The target was the ParE toxin of a type II toxin-antitoxin system, parDE, from Bacteroidota.

Target sequence: MEEESSYVVDITPEGETYYYDLLKYLYSTHSEESADRKSDEILDMALSLDKMPNRGSDEDKLAFLGVGHKYLLYEVTTRKTIKIIYFIDNSAKMVYVTDFFPTEMDDSRIEERNQ

Starting minibinder sequence: MLSEKEFKKAFLKFKMYYIMLFGEDPTEYYSFDIDSEEDQEELLELYRVFKELFRKNYDDFNFN

Predicted starting complex, target first:
Amino acid sequence: MEEESSYVVDITPEGETYYYDLLKYLYSTHSEESADRKSDEILDMALSLDKMPNRGSDEDKLAFLGVGHKYLLYEVTTRKTIKIIYFIDNSAKMVYVTDFFPTEMDDSRIEERNQ
Amino acid sequence: MLSEKEFKKAFLKFKMYYIMLFGEDPTEYYSFDIDSEEDQEELLELYRVFKELFRKNYDDFNFN
């Protein structure tokens, strides 16, 4: 049986809150056209986790939770990146995106935001 | 017709602009059937309209 193996990507309510904050940041610091493009690219990258979600890096700051959080990196500028933080439920074939974290923030905030 | 991924993206973007404009979760008032071409067209139009309205209000706020 040919069936395309894919995950369903879900952005959690917490992840939506952080995407909202990111969207406001982009409009406040970039042209409208640039903010539109970057916000779409970030969301496209998060939604691309329906395929090959194990390709992300392990998020060591969340290892204590025992869930197996991973991240992808999006480069906003040469010096500013966003961690798209997620975890995988392989039995349910689900990916849960929980954060859009600007890496210039204190890394301790990752633990605070992702509980 | 939008793919599932495109639909999720459009709905999230619509939701974000609605919350920015009105401070409320639009899911209390709006529901869109992914299998309805008419609902998909409505979603895309609402996204465009509220995105544009957000831009105009944000610019006005920045002058103060």
């Amino acid at each position: 049986m040919e069936e395309e193996s894919s995950y369903v990507v879900d952005i959690t309510p917490e992840g939506e809150t952080y995407y909202y904050d990111l969207l406001k940041y982009l409009y406040s610091t970039h042209s409208e056209e640039s903010a539109d493009r970057k916000s779409d690219e970030i969301l496209d990258m998060a939604l691309s986790l329906d395929k090959m979600p194990n390709r992300g890096s392990d998020e060591d700051k969340l290892a204590f939770l025992g869930v197996g959080h991973k991240y992808l990196l999006y480069e906003v500028t040469t010096r500013k990146t966003i961690k798209i933080i997620y975890f995988i439920d392989n039995s349910a074939k689900m990916v849960y995106v929980t954060d859009f974290f600007p890496t210039e923030m204190d890394d301790s905030r990752i633990e605070e935001r992702n509980q | 017709m939008l793919s599932e991924k495109e639909f999720k993206k459009a709905f999230l973007k619509f939701k974000m602009y609605y919350i920015m404009l009105f401070g409320e979760d639009p899911t209390e008032y709006y529901s869109f059937d992914i299998d309805s071409e008419e609902d998909q067209e409505e979603l895309l139009e609402l996204y465009r309209v509220f995105k544009e309205l957000f831009r105009k209000n944000y610019d006005d706020f920045n002058f103060n």

All structures and binding effects described here came from computation, not from measurement.

Candidate 1 carried the edits M16I, Y17E and F54Y. According to the prediction, they made the binder worse at holding the target than the parent sequence (the best design so far, here the starting one). In binder helix 1, Met16 had lain against target Tyr19, Tyr20 and Leu23, whereas the shorter, branched isoleucine reached only Tyr19. Glu17 lost the hydrogen bond and packing that binder Tyr17 had made with target Tyr27, and Tyr54, in helix 2, met target Tyr20 instead of Tyr27. Poorer coverage of this largely hydrophobic patch was a likely cause, and the edits were discarded.

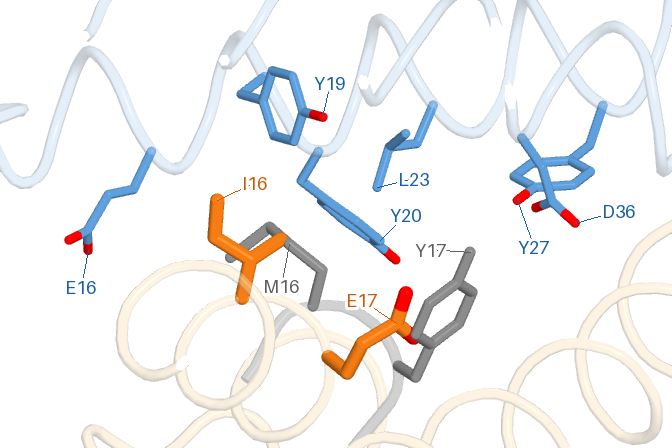
M16I and Y17E near target Tyr19, Tyr20, Leu23 and Tyr27, with old side chains in gray, new ones in orange and target residues in blue. In every panel, a dashed line is a polar contact in that particular model; the description keeps to bonds found in a majority of the models.

Candidate 2 combined Y17F, R55Y and Y58H. The predicted consequence was roughly preserved binding. Binder Phe17 still packed against target Tyr27 but had no hydroxyl with which to hydrogen-bond. In helix 2, Tyr55 gave up the arginine's salt bridge to target Glu32 while packing against both Glu32 and Tyr27, and His58 made no persistent contact. The new ring at position 55 may have made up for the packing lost at 58. The parent sequence was retained.

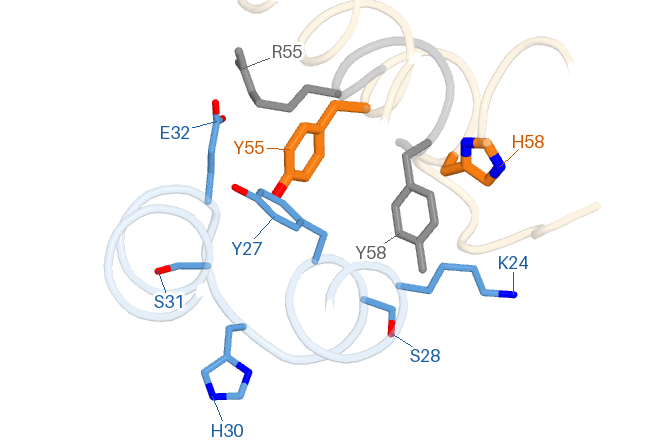
R55Y and Y58H near target Tyr27, Ser28 and Glu32.

Candidate 3 contained I19F and F54Q. Its binding was expected to be weaker than the parent sequence's. Binder Phe19 rested on target Tyr20, as isoleucine had, so the larger side chain found no new partner. The polar Gln54 lost the phenylalanine's contact with target Tyr27, plausibly the more costly change. Neither edit was kept.

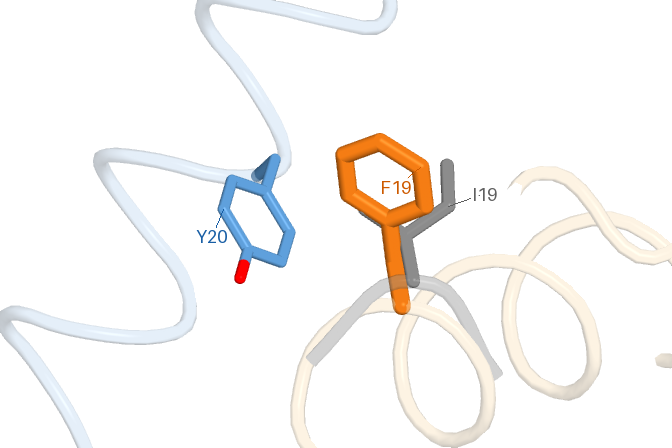
I19F beside target Tyr20.

Candidate 4 introduced K8L, K9R and Y58M. For binding the target, the set was predicted to be detrimental. Binder Lys8 had hydrogen-bonded to the backbone of Val9, in a target strand; leucine, whose side chain cannot do so, lay against target Leu47 instead. Arg9 preserved the salt bridge to target Asp44 but no longer packed against Asp40, and Met58 contacted target Lys24 and Tyr27. Losing the bond to the strand may have mattered, and the parent sequence stood.

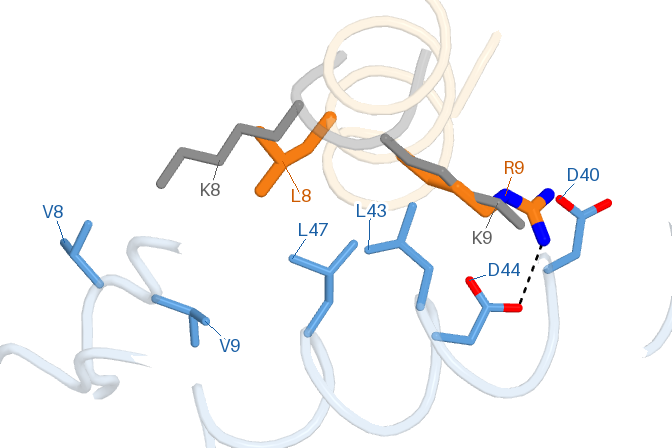
K9R and K8L near target Val9, Asp40, Asp44 and Leu47.

Candidate 5 paired K13R with M20Y. Introducing them greatly decreased the predicted affinity. Binder Arg13 kept the lysine's contacts with target Ser39, Asp40 and Leu43, though not its hydrogen bond to Tyr19. The tyrosine at binder position 20 touched target Tyr20 but lost Leu23, and binder Met16 slipped off both. This suggested that the larger side chains disturbed the seating of helix 1 on the hydrophobic patch, although neither was tested alone. Both were dropped.

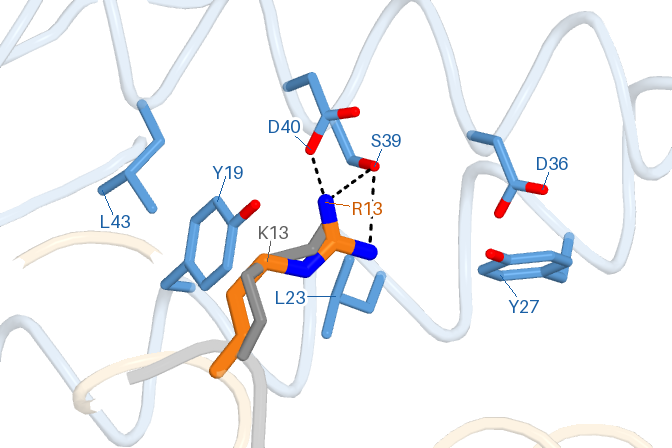
K13R among target Tyr19, Ser39, Asp40 and Leu43.

Candidate 6 carried L12Y, K13N and F54L. According to the prediction, the binder became worse at holding the target. Binder Leu12 had sat among target Glu16, Tyr19 and Leu43; tyrosine gave up Tyr19 and reached Ile11, hydrogen-bonding to its backbone. The short, neutral Asn13 bonded to target Tyr19 but lost Ser39, Leu43 and the Asp40 salt bridge, while Leu54 did not hold target Tyr27. The new backbone bond apparently could not offset these losses, and the edits were set aside.

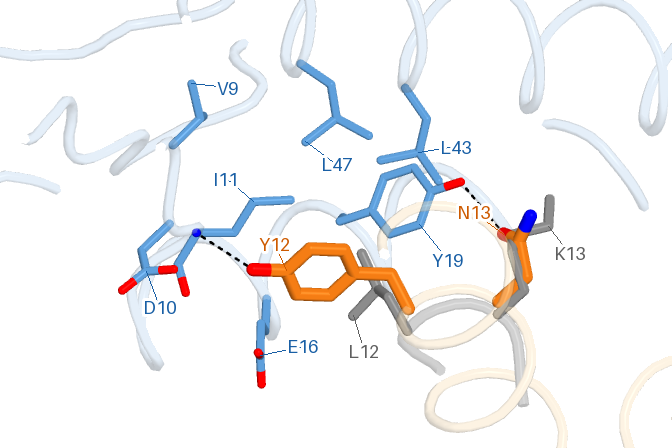
L12Y and K13N near target Ile11, Glu16, Tyr19 and Leu43.

Candidate 7 combined I19K and M20F. The predicted consequence was strengthened binding. Binder Lys19 packed against target Tyr20 as isoleucine had, presumably through its aliphatic stem. Binder Phe20 retained the methionine's contacts with target Tyr20 and Leu23 and extended them to Lys24 and Tyr27. A broad, nonpolar ring seemed to suit this helical face, where tyrosine in candidate 5 had reached only Tyr20, but the two edits were not separated. The gain came despite lost hydrogen bonds from binder Lys13 and Tyr17 and a lost salt bridge from binder Arg55. This candidate became the parent sequence.

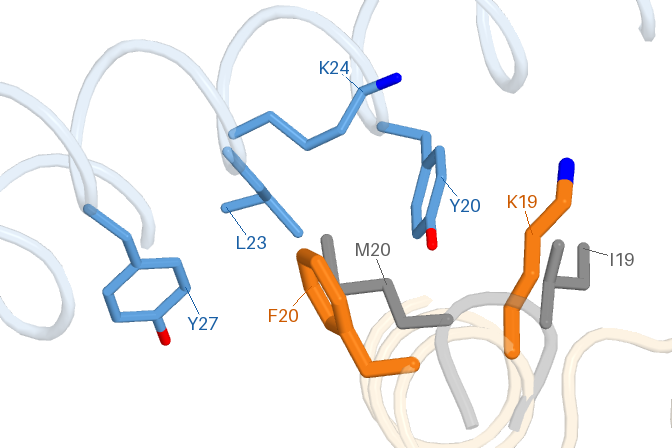
M20F and I19K against target Tyr20, Leu23, Lys24 and Tyr27.

Candidate 8 contained the reversions K19I and F20M, together with F61L. Its binding was expected to be weaker than the new parent sequence's. Binder Ile19 and Met20 each touched only target Tyr20, and loop position 61 had no lasting contact with either side chain. Binder Tyr58 also lost target Glu32, and binder Phe63 lost target Ser28. The reduced reach of position 20 offered a likely explanation, and the edits were not adopted.

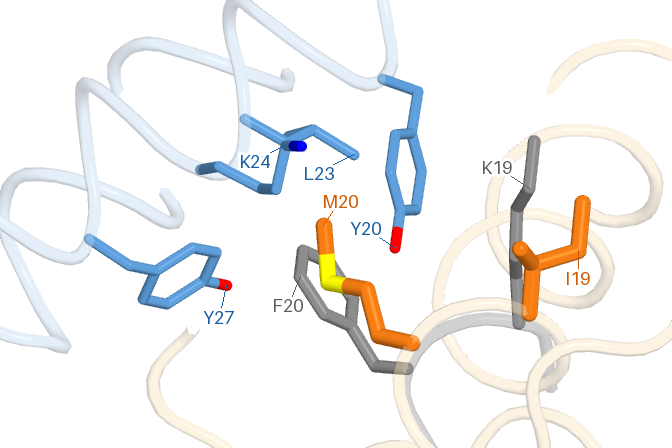
F20M and K19I near target Tyr20, Leu23, Lys24 and Tyr27.

Candidate 9 introduced L12R, Y58F and F63Y. For binding the target, these were predicted to be strongly detrimental. Binder Arg12 left the site that leucine had filled and only grazed target Val9, Ile11 and Leu47. Binder Tyr58 had packed against target Tyr27 and Glu32 and hydrogen-bonded to the Tyr27 backbone, whereas Phe58 met only Lys24. In the binder's C-terminal loop, Tyr63 lost the phenylalanine's contacts with target Lys24, Tyr27 and Ser28. The whole binder shifted, and its Lys5 and Lys8 lost their hold, perhaps because a long, charged residue fitted poorly at position 12. The parent sequence was unchanged.

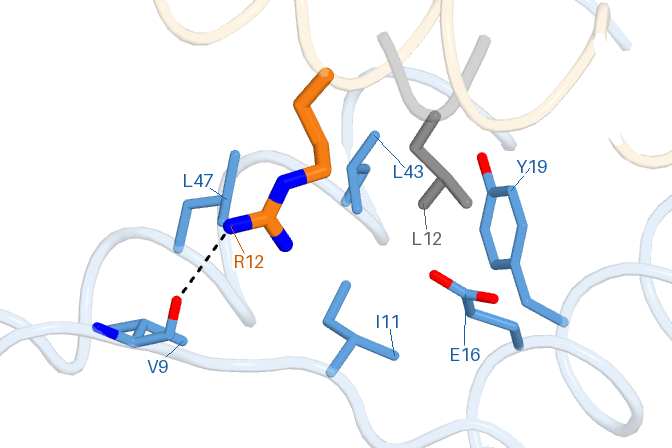
L12R near target Val9, Ile11, Glu16, Tyr19, Leu43 and Leu47.

Candidate 10 brought together E4S, R55Y and Y58H. Introducing them sharply decreased the predicted affinity. Binder Glu4 had only brushed target Val8, and serine made no stable contact. Tyr55 packed against target Glu32 and Asp36 and hydrogen-bonded to the latter. His58 kept the backbone bond and packing with target Tyr27 but lost Glu32, and binder Phe20 came away from Tyr27. Unlike in candidate 2, Tyr55 did not cover target Tyr27, which might account for part of the difference, though the contacts did not fully explain so large a drop. The edits were discarded.

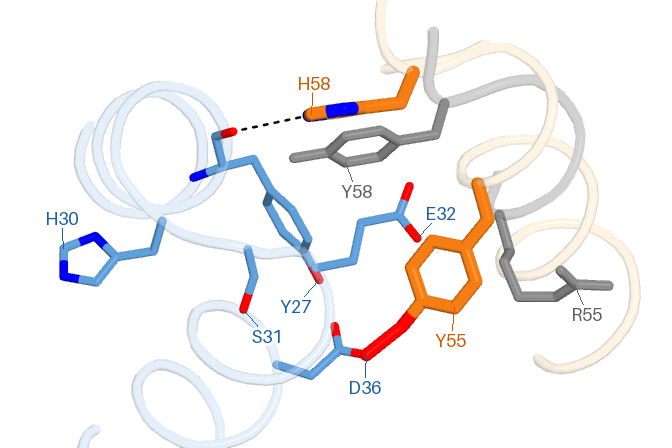
Y58H and R55Y near target Tyr27, Glu32 and Asp36.

Candidate 11 carried Y58Q and F63L. According to the prediction, they left the binder worse at holding the target. Binder Gln58 made only glancing contact with target Tyr27 and Glu32, without the backbone hydrogen bond, and Leu63 merely skimmed target Tyr27 and Ser28. The smaller side chains probably covered the end of this target helix less well than the rings had, even though binder Tyr17 re-engaged Tyr27. Neither edit was carried forward.

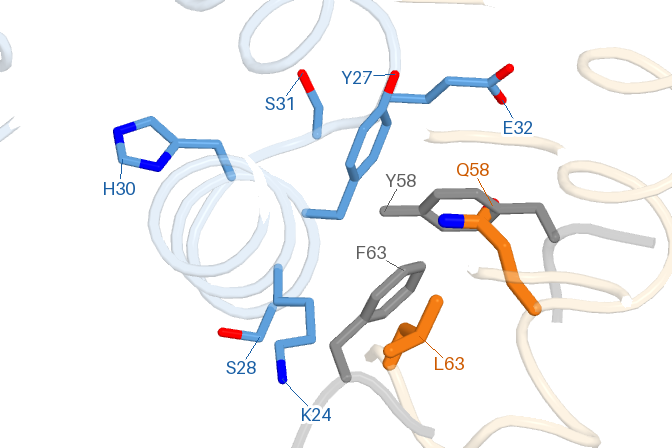
Y58Q and F63L near target Lys24, Tyr27, Ser28 and Glu32.

Candidate 12 paired F20D with F63I. The predicted consequence was greatly weakened binding. Binder Asp20 packed against and hydrogen-bonded to target Tyr20 but lost Leu23, Lys24 and Tyr27, while Ile63 made no persistent contact. A short carboxylate is costly to remove from water and was probably a poor substitute for a ring on this surface. Salt bridges gained by binder Lys51 and Arg55 did not rescue the candidate, which was dropped.

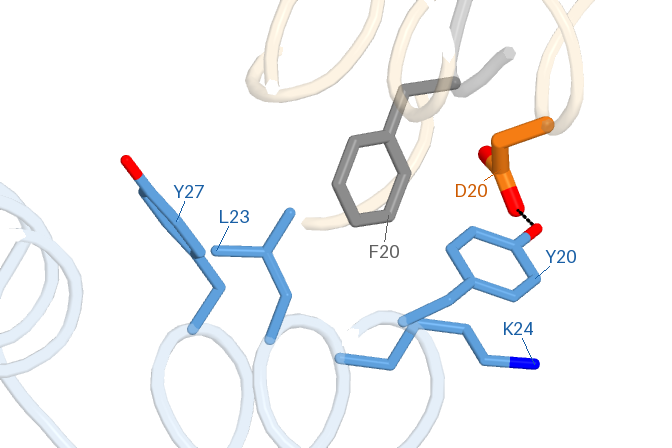
F20D beside target Tyr20, Leu23, Lys24 and Tyr27.

Candidate 13 contained K8E, L12I and F20Q. Its binding was expected to be far weaker than the parent sequence's. No reliable bound arrangement emerged, so new contacts could not be assigned. The edits had removed the binder amine that bonded to target Val9, altered the branching of the side chain beside target Leu43, and replaced the ring on target Leu23 with a polar amide. Any of these could have contributed, and none was kept.

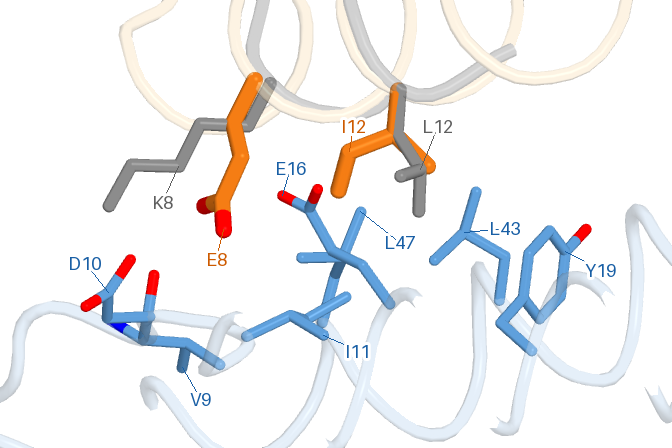
L12I and K8E near target Val9, Glu16, Tyr19 and Leu43, with the variant laid onto the parent sequence's pose.

Candidate 14 introduced K19I, F20M and V49K. For binding the target, the combination was predicted to be detrimental. Binder Ile19 stayed on target Tyr20, and Met20 reached Tyr20, Leu23 and Lys24 but not Tyr27. Position 49, in helix 2, had no lasting contact before or after. As in candidate 8, binder Tyr58 lost target Glu32 and binder Phe63 lost some packing, suggesting that the Lys19 and Phe20 pair also helped to seat those residues. The parent sequence was retained.

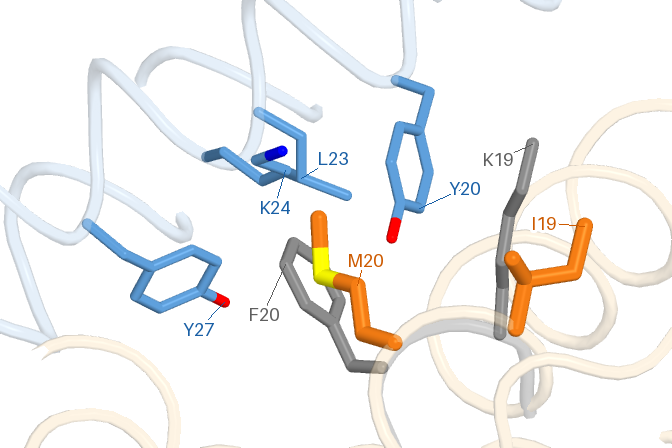
F20M and K19I alongside target Tyr20, Leu23, Lys24 and Tyr27.

Candidate 15 combined K5W and K8Y. Introducing them greatly decreased the predicted affinity. Binder Trp5 packed against target Leu47 and Asp50 but could not reproduce the lysine's salt bridge to Asp50. Tyr8 preserved the hydrogen bond to the target Val9 backbone and added packing on Leu47. Extra aromatic surface thus seemed a poor exchange for positive charge at this acidic end of the site, and both edits were set aside.

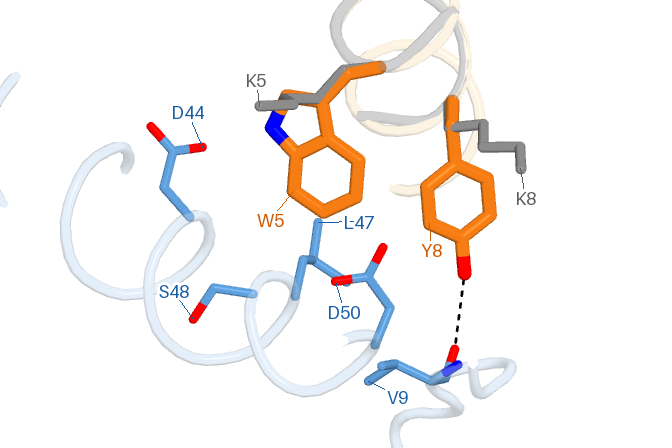
K5W and K8Y near target Val9, Leu47 and Asp50, with the old binder laid onto the new pose.

Candidate 16 carried E4R, K5I and K51A. According to the prediction, they made the binder much worse at holding the target. Binder Arg4 and Ala51 made no stable contacts, where their predecessors had only grazed target Val8 and Asp36, respectively. Ile5 kept target Leu47 but lost the Asp50 salt bridge. That loss, shared with candidate 15, pointed to a role for the charge of binder Lys5, and new salt bridges from binder Lys9 and Arg55 did not make up the deficit. The edits were discarded.

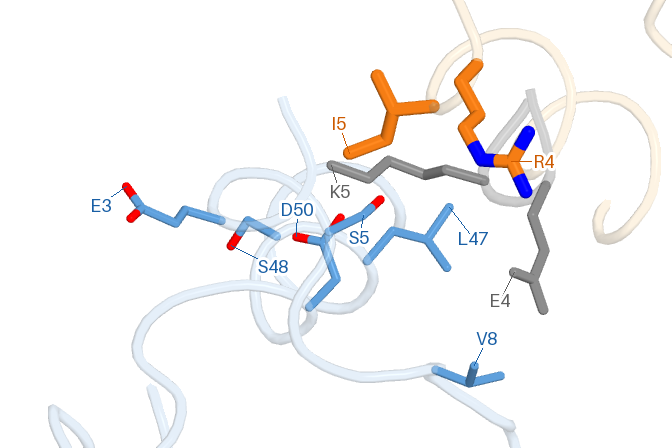
K5I and E4R near target Val8, Leu47 and Asp50.

Candidate 17 contained P26A, K56E and N62D. The predicted consequence was strengthened binding. Binder positions 26 and 62 lay in loops and 56 in helix 2, and none touched the target persistently before or after. Binder Arg55 regained its salt bridge with target Glu32. An indirect effect on the binder's conformation was possible, but the contacts did not establish the cause. This candidate became the parent sequence.

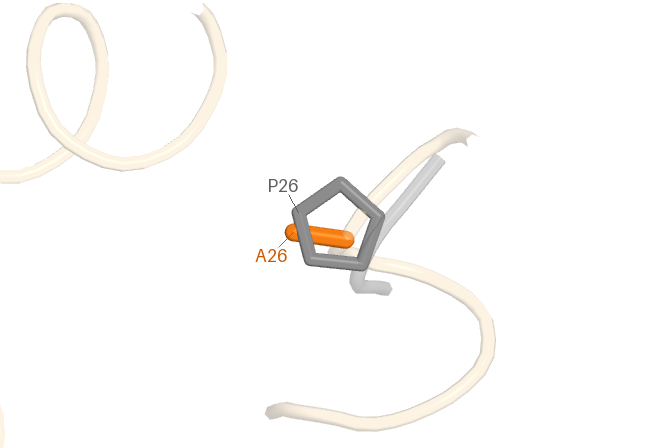
P26A, with no target residue close enough to be drawn.

Candidate 18 paired Y58H with N64S. Its binding was expected to be far weaker than the parent sequence's. Binder His58 lost both the packing and the backbone hydrogen bond with target Tyr27 and only brushed Glu32. At the C-terminus, Ser64 gave up a faint contact with target Ser28. Position 58 was therefore the likelier cause: histidine there had been tolerated only in candidate 2, where binder Tyr55 covered target Tyr27. Neither edit was kept.

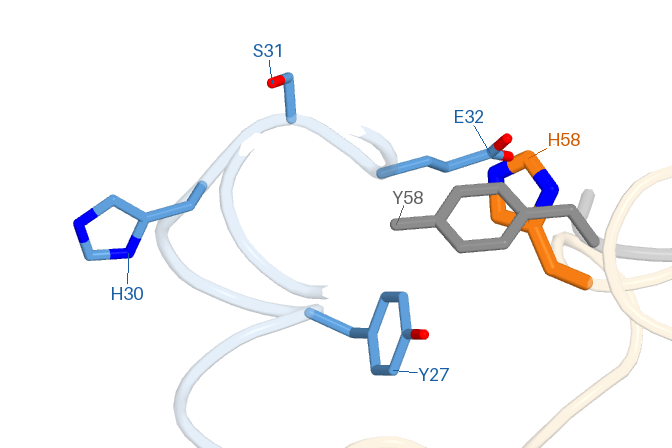
Y58H near target Tyr27, His30, Ser31 and Glu32.

The best design overall was candidate 17, which differed from the start by I19K, M20F, P26A, K56E and N62D. It was predicted to bind far better than the starting design, with a confidently modelled interface.

Final sequence: MLSEKEFKKAFLKFKMYYKFLFGEDATEYYSFDIDSEEDQEELLELYRVFKELFRENYDDFDFN

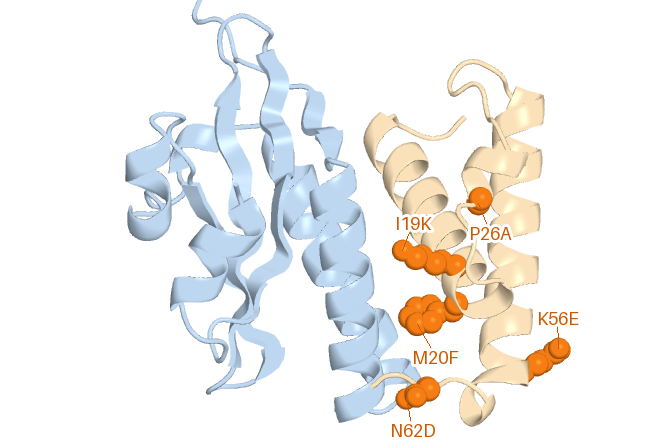
The final complex, with the target in pale blue, the binder in pale orange and side chains that differ from the start as orange spheres.

Because edits always came in groups, preferences at single positions remained inferences. Along binder helix 1, the predictions favored lysines facing the target's acidic residues: Lys5 with Asp50, Lys9 with Asp44, Lys13 with Asp40 and the never-varied Lys15 with Glu16. Binder Lys8 supplied a hydrogen bond to the backbone of target Val9. The same helix needed nonpolar side chains of suitable shape, with Leu12 against target Tyr19 and Leu43, Met16 against target Tyr19, Tyr20 and Leu23, and Phe20, accompanied by Lys19, spanning the target helix from Tyr20 to Tyr27. Around target Tyr27, the predictions favored the rings of binder Phe54, Tyr58 and Phe63, with Tyr58 also bonding to the target backbone and Arg55 pairing with target Glu32. They disfavored candidates that removed the charge at position 5, replaced Leu12, put polar groups at position 20, or exchanged the rings around target Tyr27 without compensating packing. Added hydrogen bonds and salt bridges elsewhere did not repay such losses in the predictions.